Nanobody edits against a RelE/ParE family toxin

The target is a type II toxin-antitoxin system RelE/ParE family toxin from Alphaproteobacteria.

Target sequence: MALPLVSSFSYYGESDAGAIKSDVKNTYDAGTSRLKARTLSRLKILAGLPRSQWHEGYFKKLSGACEGLWEIRFEADNVQQRPLGFHISDSEFVILYWAREKGDKFVPKKACEIALRRKAQVLNNGNLKHALWLALE

Starting nanobody, numbered sequentially along the chain: QVQLQESGGGLVQPGGSLRLSCAASGSTFSFHIMGWYRQAPGKQRELVAAINNIGGTKYADSVKGRFTISRDNAKNTVYLQMNSLKPEDTAVYYCTAFSLRTLEKYWGQGTQVTVSS

Predicted complex (target, then binder):
């Protein structure tokens, strides 16, 4: 039976001649062991709790100009990491843009605009999302 | 205590087929990713195929079109159908599984596949 919790993660990316080009994937792959470990810890929590039990210190449903997005919240490498994404289904969360936060503002300033545009693109074209293969070598 | 047990390895002629199976025991949870790695003598271990819990698959370029990964979520079992086998496929094949519940990657003991005339 399908679980009501997230069990799969994907990321935004464009395919070009069989290669995936993704700033989201590049940020994760280039990250330190700490960034990767803290990303996995947040994904574990996301997959383990129904949305009504999410702790705002870890996950935040965005509003206003960022309506329709969630942010994943953690510190790594002395930077407040803010991957932005959405639930494309009950079981799948898509990371659309890897934002950061400084002084209570997203860096880059247009992070939500970019993520919302990518959300619309992914909803119209499934070839713009790709499985995140956690813990592969 | 999770354990992964591979089966189905052996000696086969070039062009032949084998089917590997890997069953997880000691677990009550589903795995986010299951897969197969292989290691030939004197070489680094390499990913062969992986499958996630919604049916997405990933293959090494060297096996695309010849190998097929599948899984039975109810049995926590993953399979690797290997067709058109070549001598360069000779290796120990290791089953792996990853759980977001534990953040652990589990490994089997390995099963030998030998492709030779």

All structures, and all verdicts on whether an edit aids, impairs or spares binding, are computed rather than measured.

1. The first mutant carries N53T in CDR2, where the nanobody's Asn53 rests against target Ser7 and hydrogen-bonds to its backbone. It ranks worse than the starting design. Threonine adds a hydrogen bond to Ser7, but binder His32 and Tyr37 lose theirs to the target backbone, which may outweigh the gain.

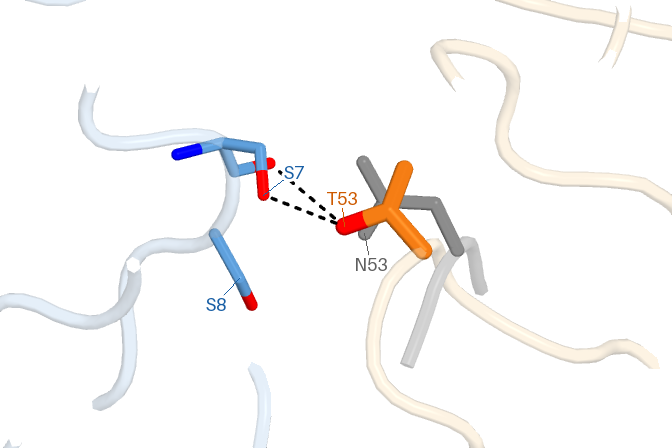
N53T beside target Ser7 and Ser8, with the old side chain gray, the new one orange and target residues blue. In every panel, a dashed line is a polar contact in that particular model; the text counts only contacts that most of the models share.

2. N53T now accompanies G56D and R101V. Gly56 in CDR2 grazes target Trp133, and the backbone of Arg101 in CDR3 hydrogen-bonds to target Lys44. The mutant scores far below the starting design. No reliable pose emerges, and the blame cannot be divided among the edits.

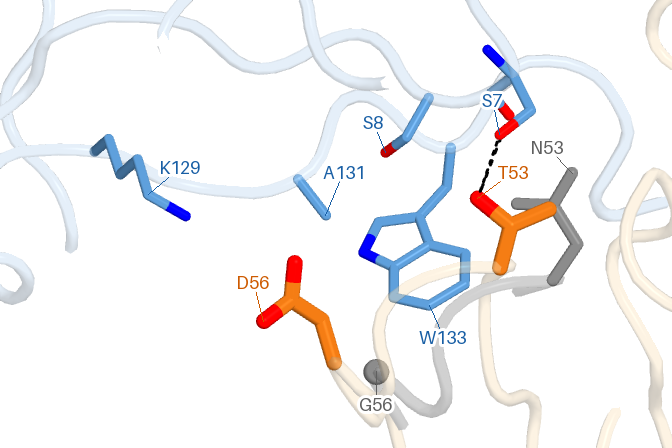
N53T and G56D with target Ser7, Ser8, Lys129, Ala131 and Trp133.

3. Alone, G56D adds a side chain where glycine scarcely reaches target Trp133. It is predicted to strengthen binding, and this mutant becomes the incumbent. Aspartate lies against target Ala131 and Trp133, probably filling space that glycine leaves empty.

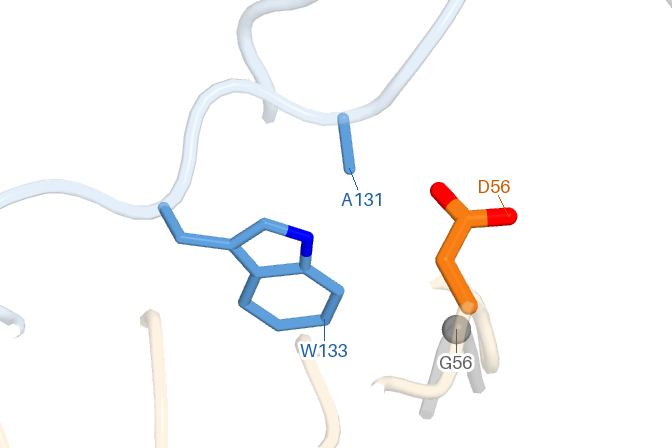
G56D with target Ala131 and Trp133.

4. H32S, S99A and L100W come together. His32 in CDR1 touches target Ser7; in CDR3, Ser99 has no stable partner and Leu100 meets target Phe9, Leu43 and Leu134. The mutant ranks better, and all three edits are kept. Ser32 hydrogen-bonds to the Ser7 backbone, while Trp100 retains leucine's partners and adds target Leu40 and Leu132. A large ring plausibly suits this hydrophobic patch, although no edit can be credited separately.

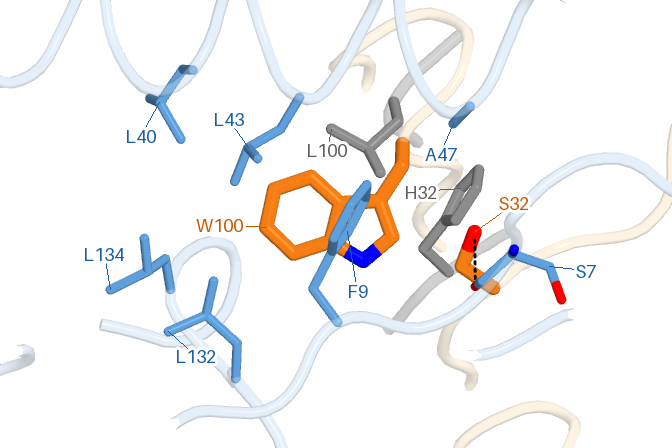
L100W and H32S with target Ser7, Phe9, Leu40, Leu43, Leu132 and Leu134.

5. I54D replaces a CDR2 isoleucine that sits against target Ser8 and Glu92. Weaker binding is predicted. Aspartate hydrogen-bonds to Ser8 but brings a negative charge close to Glu92, and repulsion together with lost nonpolar contact is the likely cost.

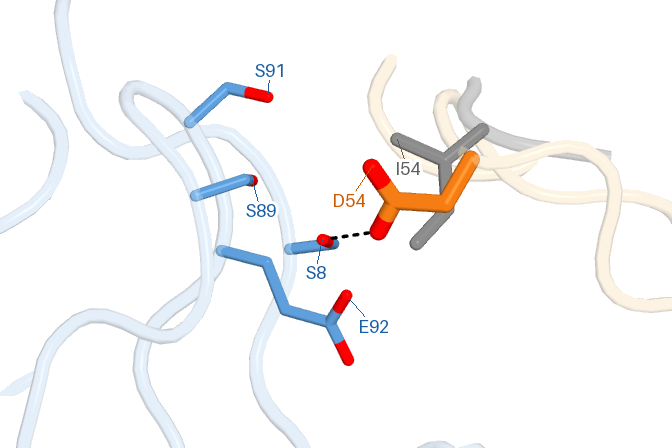
I54D near target Ser8, Ser91 and Glu92.

6. The next mutant combines I33T, T57F and L103R. Ile33 in CDR1 contacts target Trp133 and Leu136, Thr57 in CDR2 brushes Trp133, and Leu103 in CDR3 lies on target Leu40 and Lys44. It ranks far worse, and its placement on the target is uncertain. Making two hydrophobic contact residues polar, one of them positively charged beside Lys44, could be responsible, but the edits are not separated.

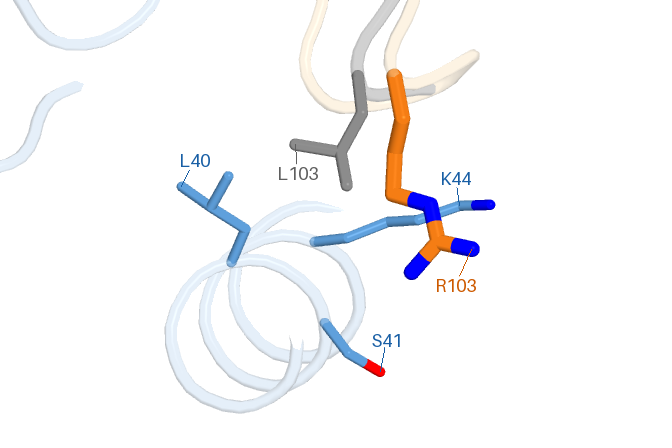
L103R, superposed on the incumbent's pose, with target Leu40, Ser41 and Lys44.

7. S32A removes the hydroxyl from a serine that hydrogen-bonds to the backbone of target Ser7. The edit is predicted to be harmful. Alanine hardly reaches Ser7, and CDR3 rearranges its contacts, gaining one but losing those from Trp100 to target Leu132, Arg101 to target Ala47 and Leu103 to target Leu40. A small polar residue here may help seat the neighbouring loop.

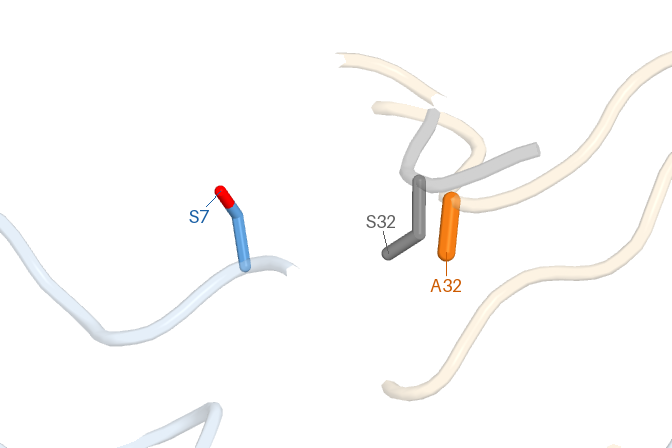
S32A next to target Ser7.

8. In K58G, a CDR2 lysine lying against target Trp133 gives way to glycine. This mutant is predicted to bind much more weakly. Contact with Trp133 almost vanishes, suggesting that lysine's long aliphatic stem usefully covers the ring; glycine may also loosen the backbone.

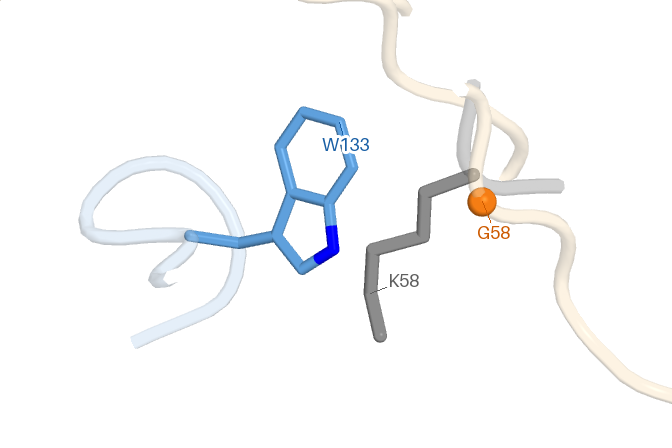
K58G with target Trp133.

9. T57D alters the adjacent threonine, which only skims target Trp133. The mutant ranks about level with the incumbent, which stays. Aspartate is equally peripheral, so its charge probably has little to act on.

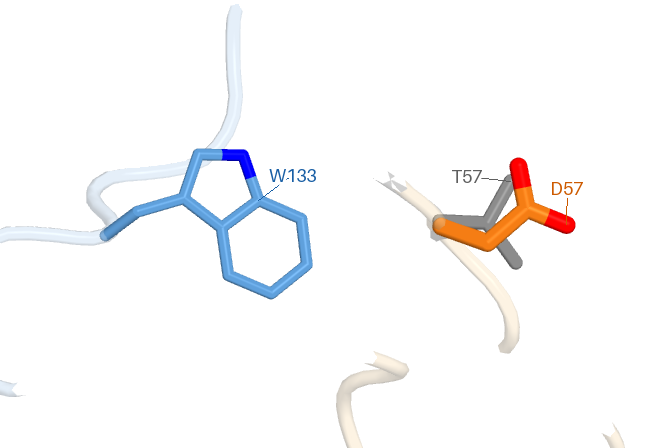
T57D with target Trp133.

10. R101Y puts an aromatic ring in place of the CDR3 arginine that now rests on target Ala47. It scores below the incumbent. Tyrosine contacts target Gly48 instead, and its rigid bulk may fit this stretch of helix less well.

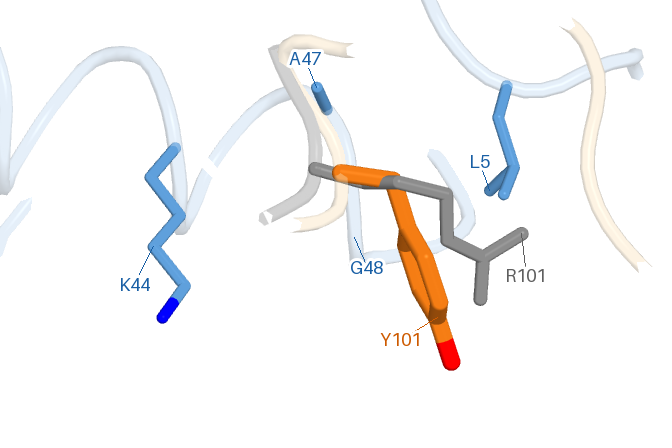
R101Y with target Leu5, Lys44, Ala47 and Gly48.

11. T102V swaps a hydroxyl for a methyl group at a CDR3 position that makes only glancing contact with target Lys44. The edit is predicted to be harmless but brings no advantage and is not kept. Valine, similar in shape, stays at the margin, although binder Arg101 picks up target Leu5.

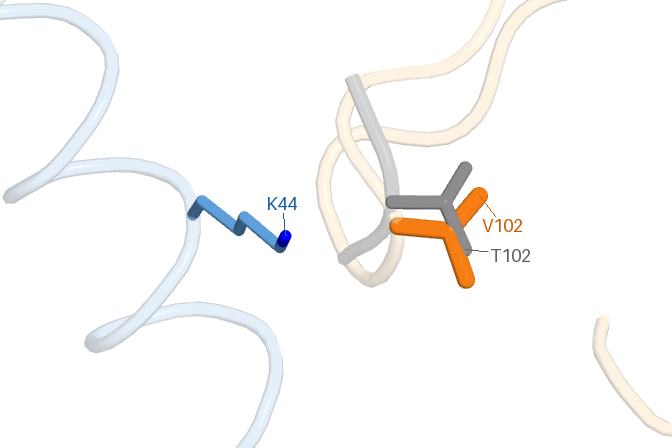
T102V near target Lys44.

12. I54S, F98I and R101K change residues that touch, respectively, target Ser8 and Glu92, Ala135, and Ala47. Together they are predicted to weaken binding greatly. Ser54 hydrogen-bonds to Ser8 and Glu92, and Ile98 reaches target Leu136 as well as Ala135, but Lys101 only grazes the helix and binder Lys105 loses its hydrogen bond to the Ala135 backbone. The new contacts apparently fail to repay the losses, though no single edit can be blamed.

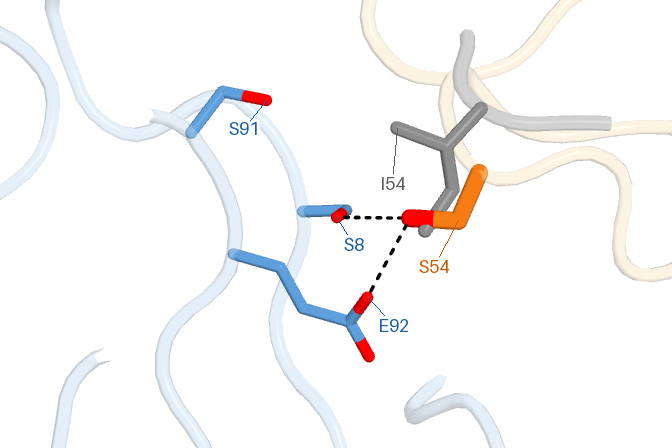
I54S with target Ser8, Ser91 and Glu92.

13. N53T is made again, in an incumbent whose Asn53 hydrogen-bonds to target Ser7 and Ser8. Tighter binding is predicted, and the mutant becomes the new incumbent. Threonine preserves those bonds and also packs against Ser7. The edit that cost contacts elsewhere in the starting design costs none here, so its value seems to depend on the edits adopted since.

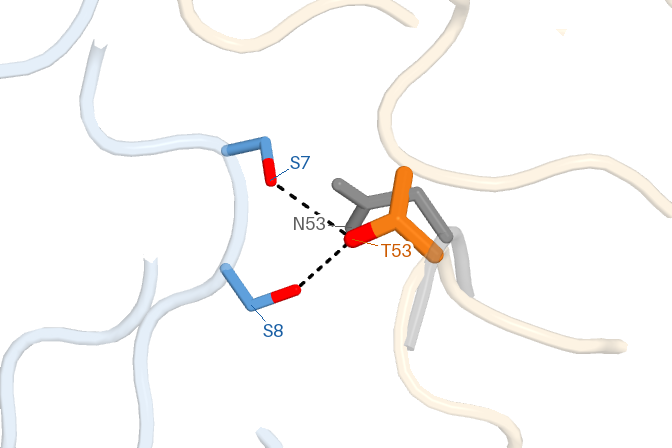
N53T with target Ser7 and Ser8.

14. D56G and W100L restore starting residues, alongside K105R. Asp56 touches target Ala131 and Trp133, close to the like-charged Glu92; Trp100 meets target Phe9, Leu43 and Leu132; and Lys105 in CDR3 hydrogen-bonds to the backbone of target Ala135. The mutant ranks far worse and cannot be placed with confidence. This is consistent with losing useful packing at positions 56 and 100, though K105R may contribute.

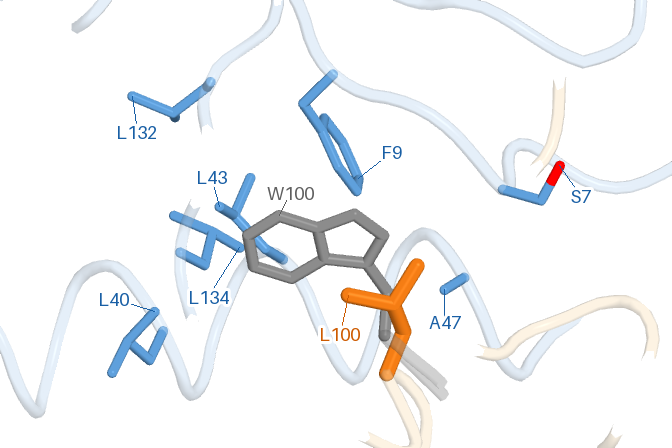
W100L with target Phe9, Leu40, Leu43, Leu132 and Leu134.

15. S32V introduces a branched nonpolar side chain where serine now only brushes target Ser7. It scores far below the incumbent. Valine packs against Ser7 and binder Asn52 gains a hydrogen bond to target Ser8, but Thr53 loses its own. As with alanine, Trp100 moves from target Leu132 to Ala47, which Arg101 no longer touches. Position 32 may therefore matter chiefly through its neighbours.

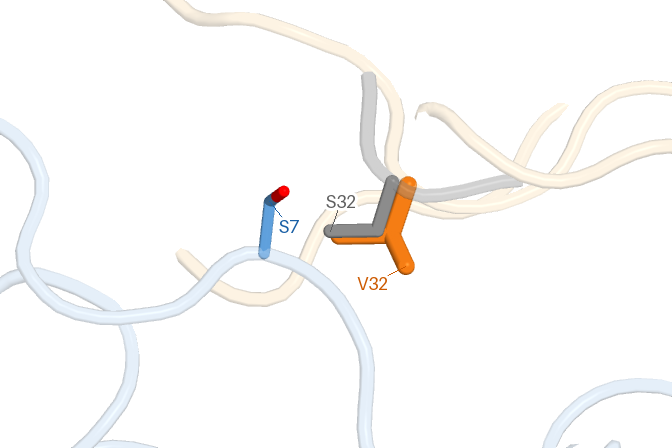
S32V next to target Ser7.

16. N52W enlarges a CDR2 asparagine that lies against target Trp133. The edit is predicted to be very harmful. With no dependable pose there are no new contacts to inspect, but tryptophan is probably too large for a site already surrounded by binder side chains.

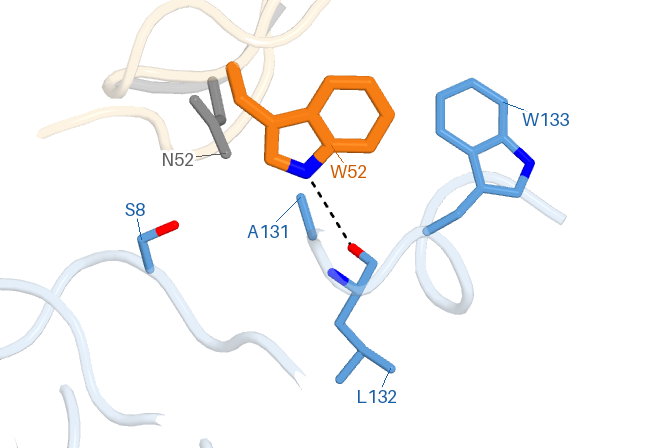
N52W with target Ser8, Ala131, Leu132 and Trp133.

17. R101S shortens the arginine resting on target Ala47. Predicted binding is essentially unchanged, and the incumbent is retained. Serine still touches Ala47, which suggests that this contact requires neither arginine's length nor its charge.

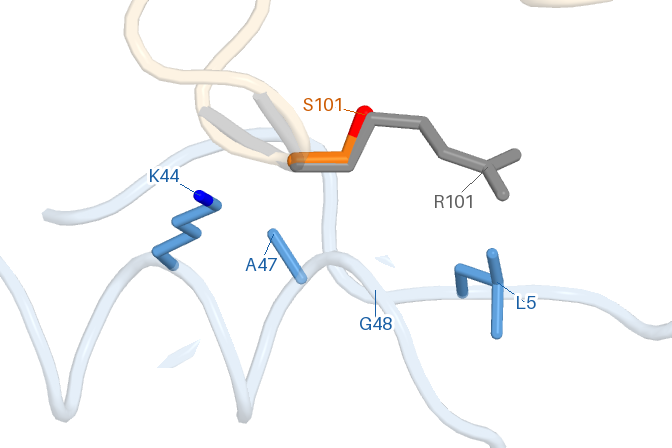
R101S with target Leu5, Lys44, Ala47 and Gly48.

The best design overall is mutant 13, carrying H32S, N53T, G56D, S99A and L100W. It ranks far better than the starting nanobody, and its interface is predicted with confidence.

Final sequence: QVQLQESGGGLVQPGGSLRLSCAASGSTFSFSIMGWYRQAPGKQRELVAAINTIGDTKYADSVKGRFTISRDNAKNTVYLQMNSLKPEDTAVYYCTAFAWRTLEKYWGQGTQVTVSS

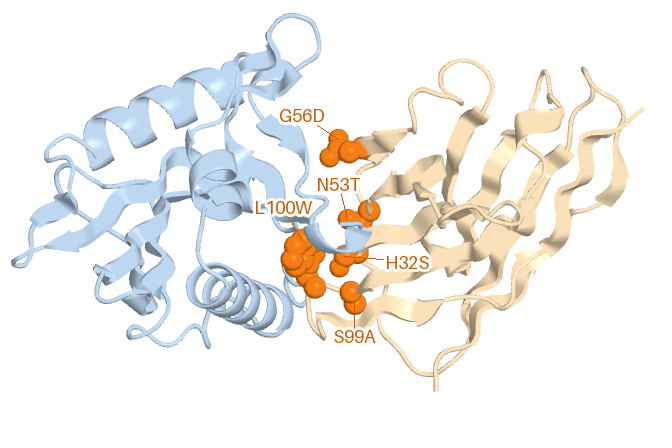
The final complex, with the target pale blue, the binder pale orange and side chains that differ from the start as orange spheres.

The predictions favor a binder that covers the target's C-terminal segment, particularly Trp133. Binder Ile33, Ala50, Asn52, Asp56 and Lys58 surround that ring, with a side chain preferred to glycine at 56 and 58, and asparagine to tryptophan at 52. Further along, Ile33 and framework Leu47 contact target Leu136, and Phe98 contacts Ala135, while Tyr37 and Lys105 hydrogen-bond to the backbone of this segment.

The hydrophobic patch of target Phe9, Leu43 and Leu132 appears to suit a large aromatic residue at binder position 100, with Leu103 covering target Leu40 and Lys44, although neither position was varied alone. Near target Ser7 and Ser8, small hydroxyl-bearing residues are favored: serine at 32 and, in the final context, threonine at 53. Beside target Glu92, position 54 fares best as isoleucine. Positions 57 and 102 tolerate the single edits tried, and 101 accepts serine. The predictions argue against a negative charge at 54, alanine or valine at 32, tyrosine at 101, and either crowding or uncovering Trp133.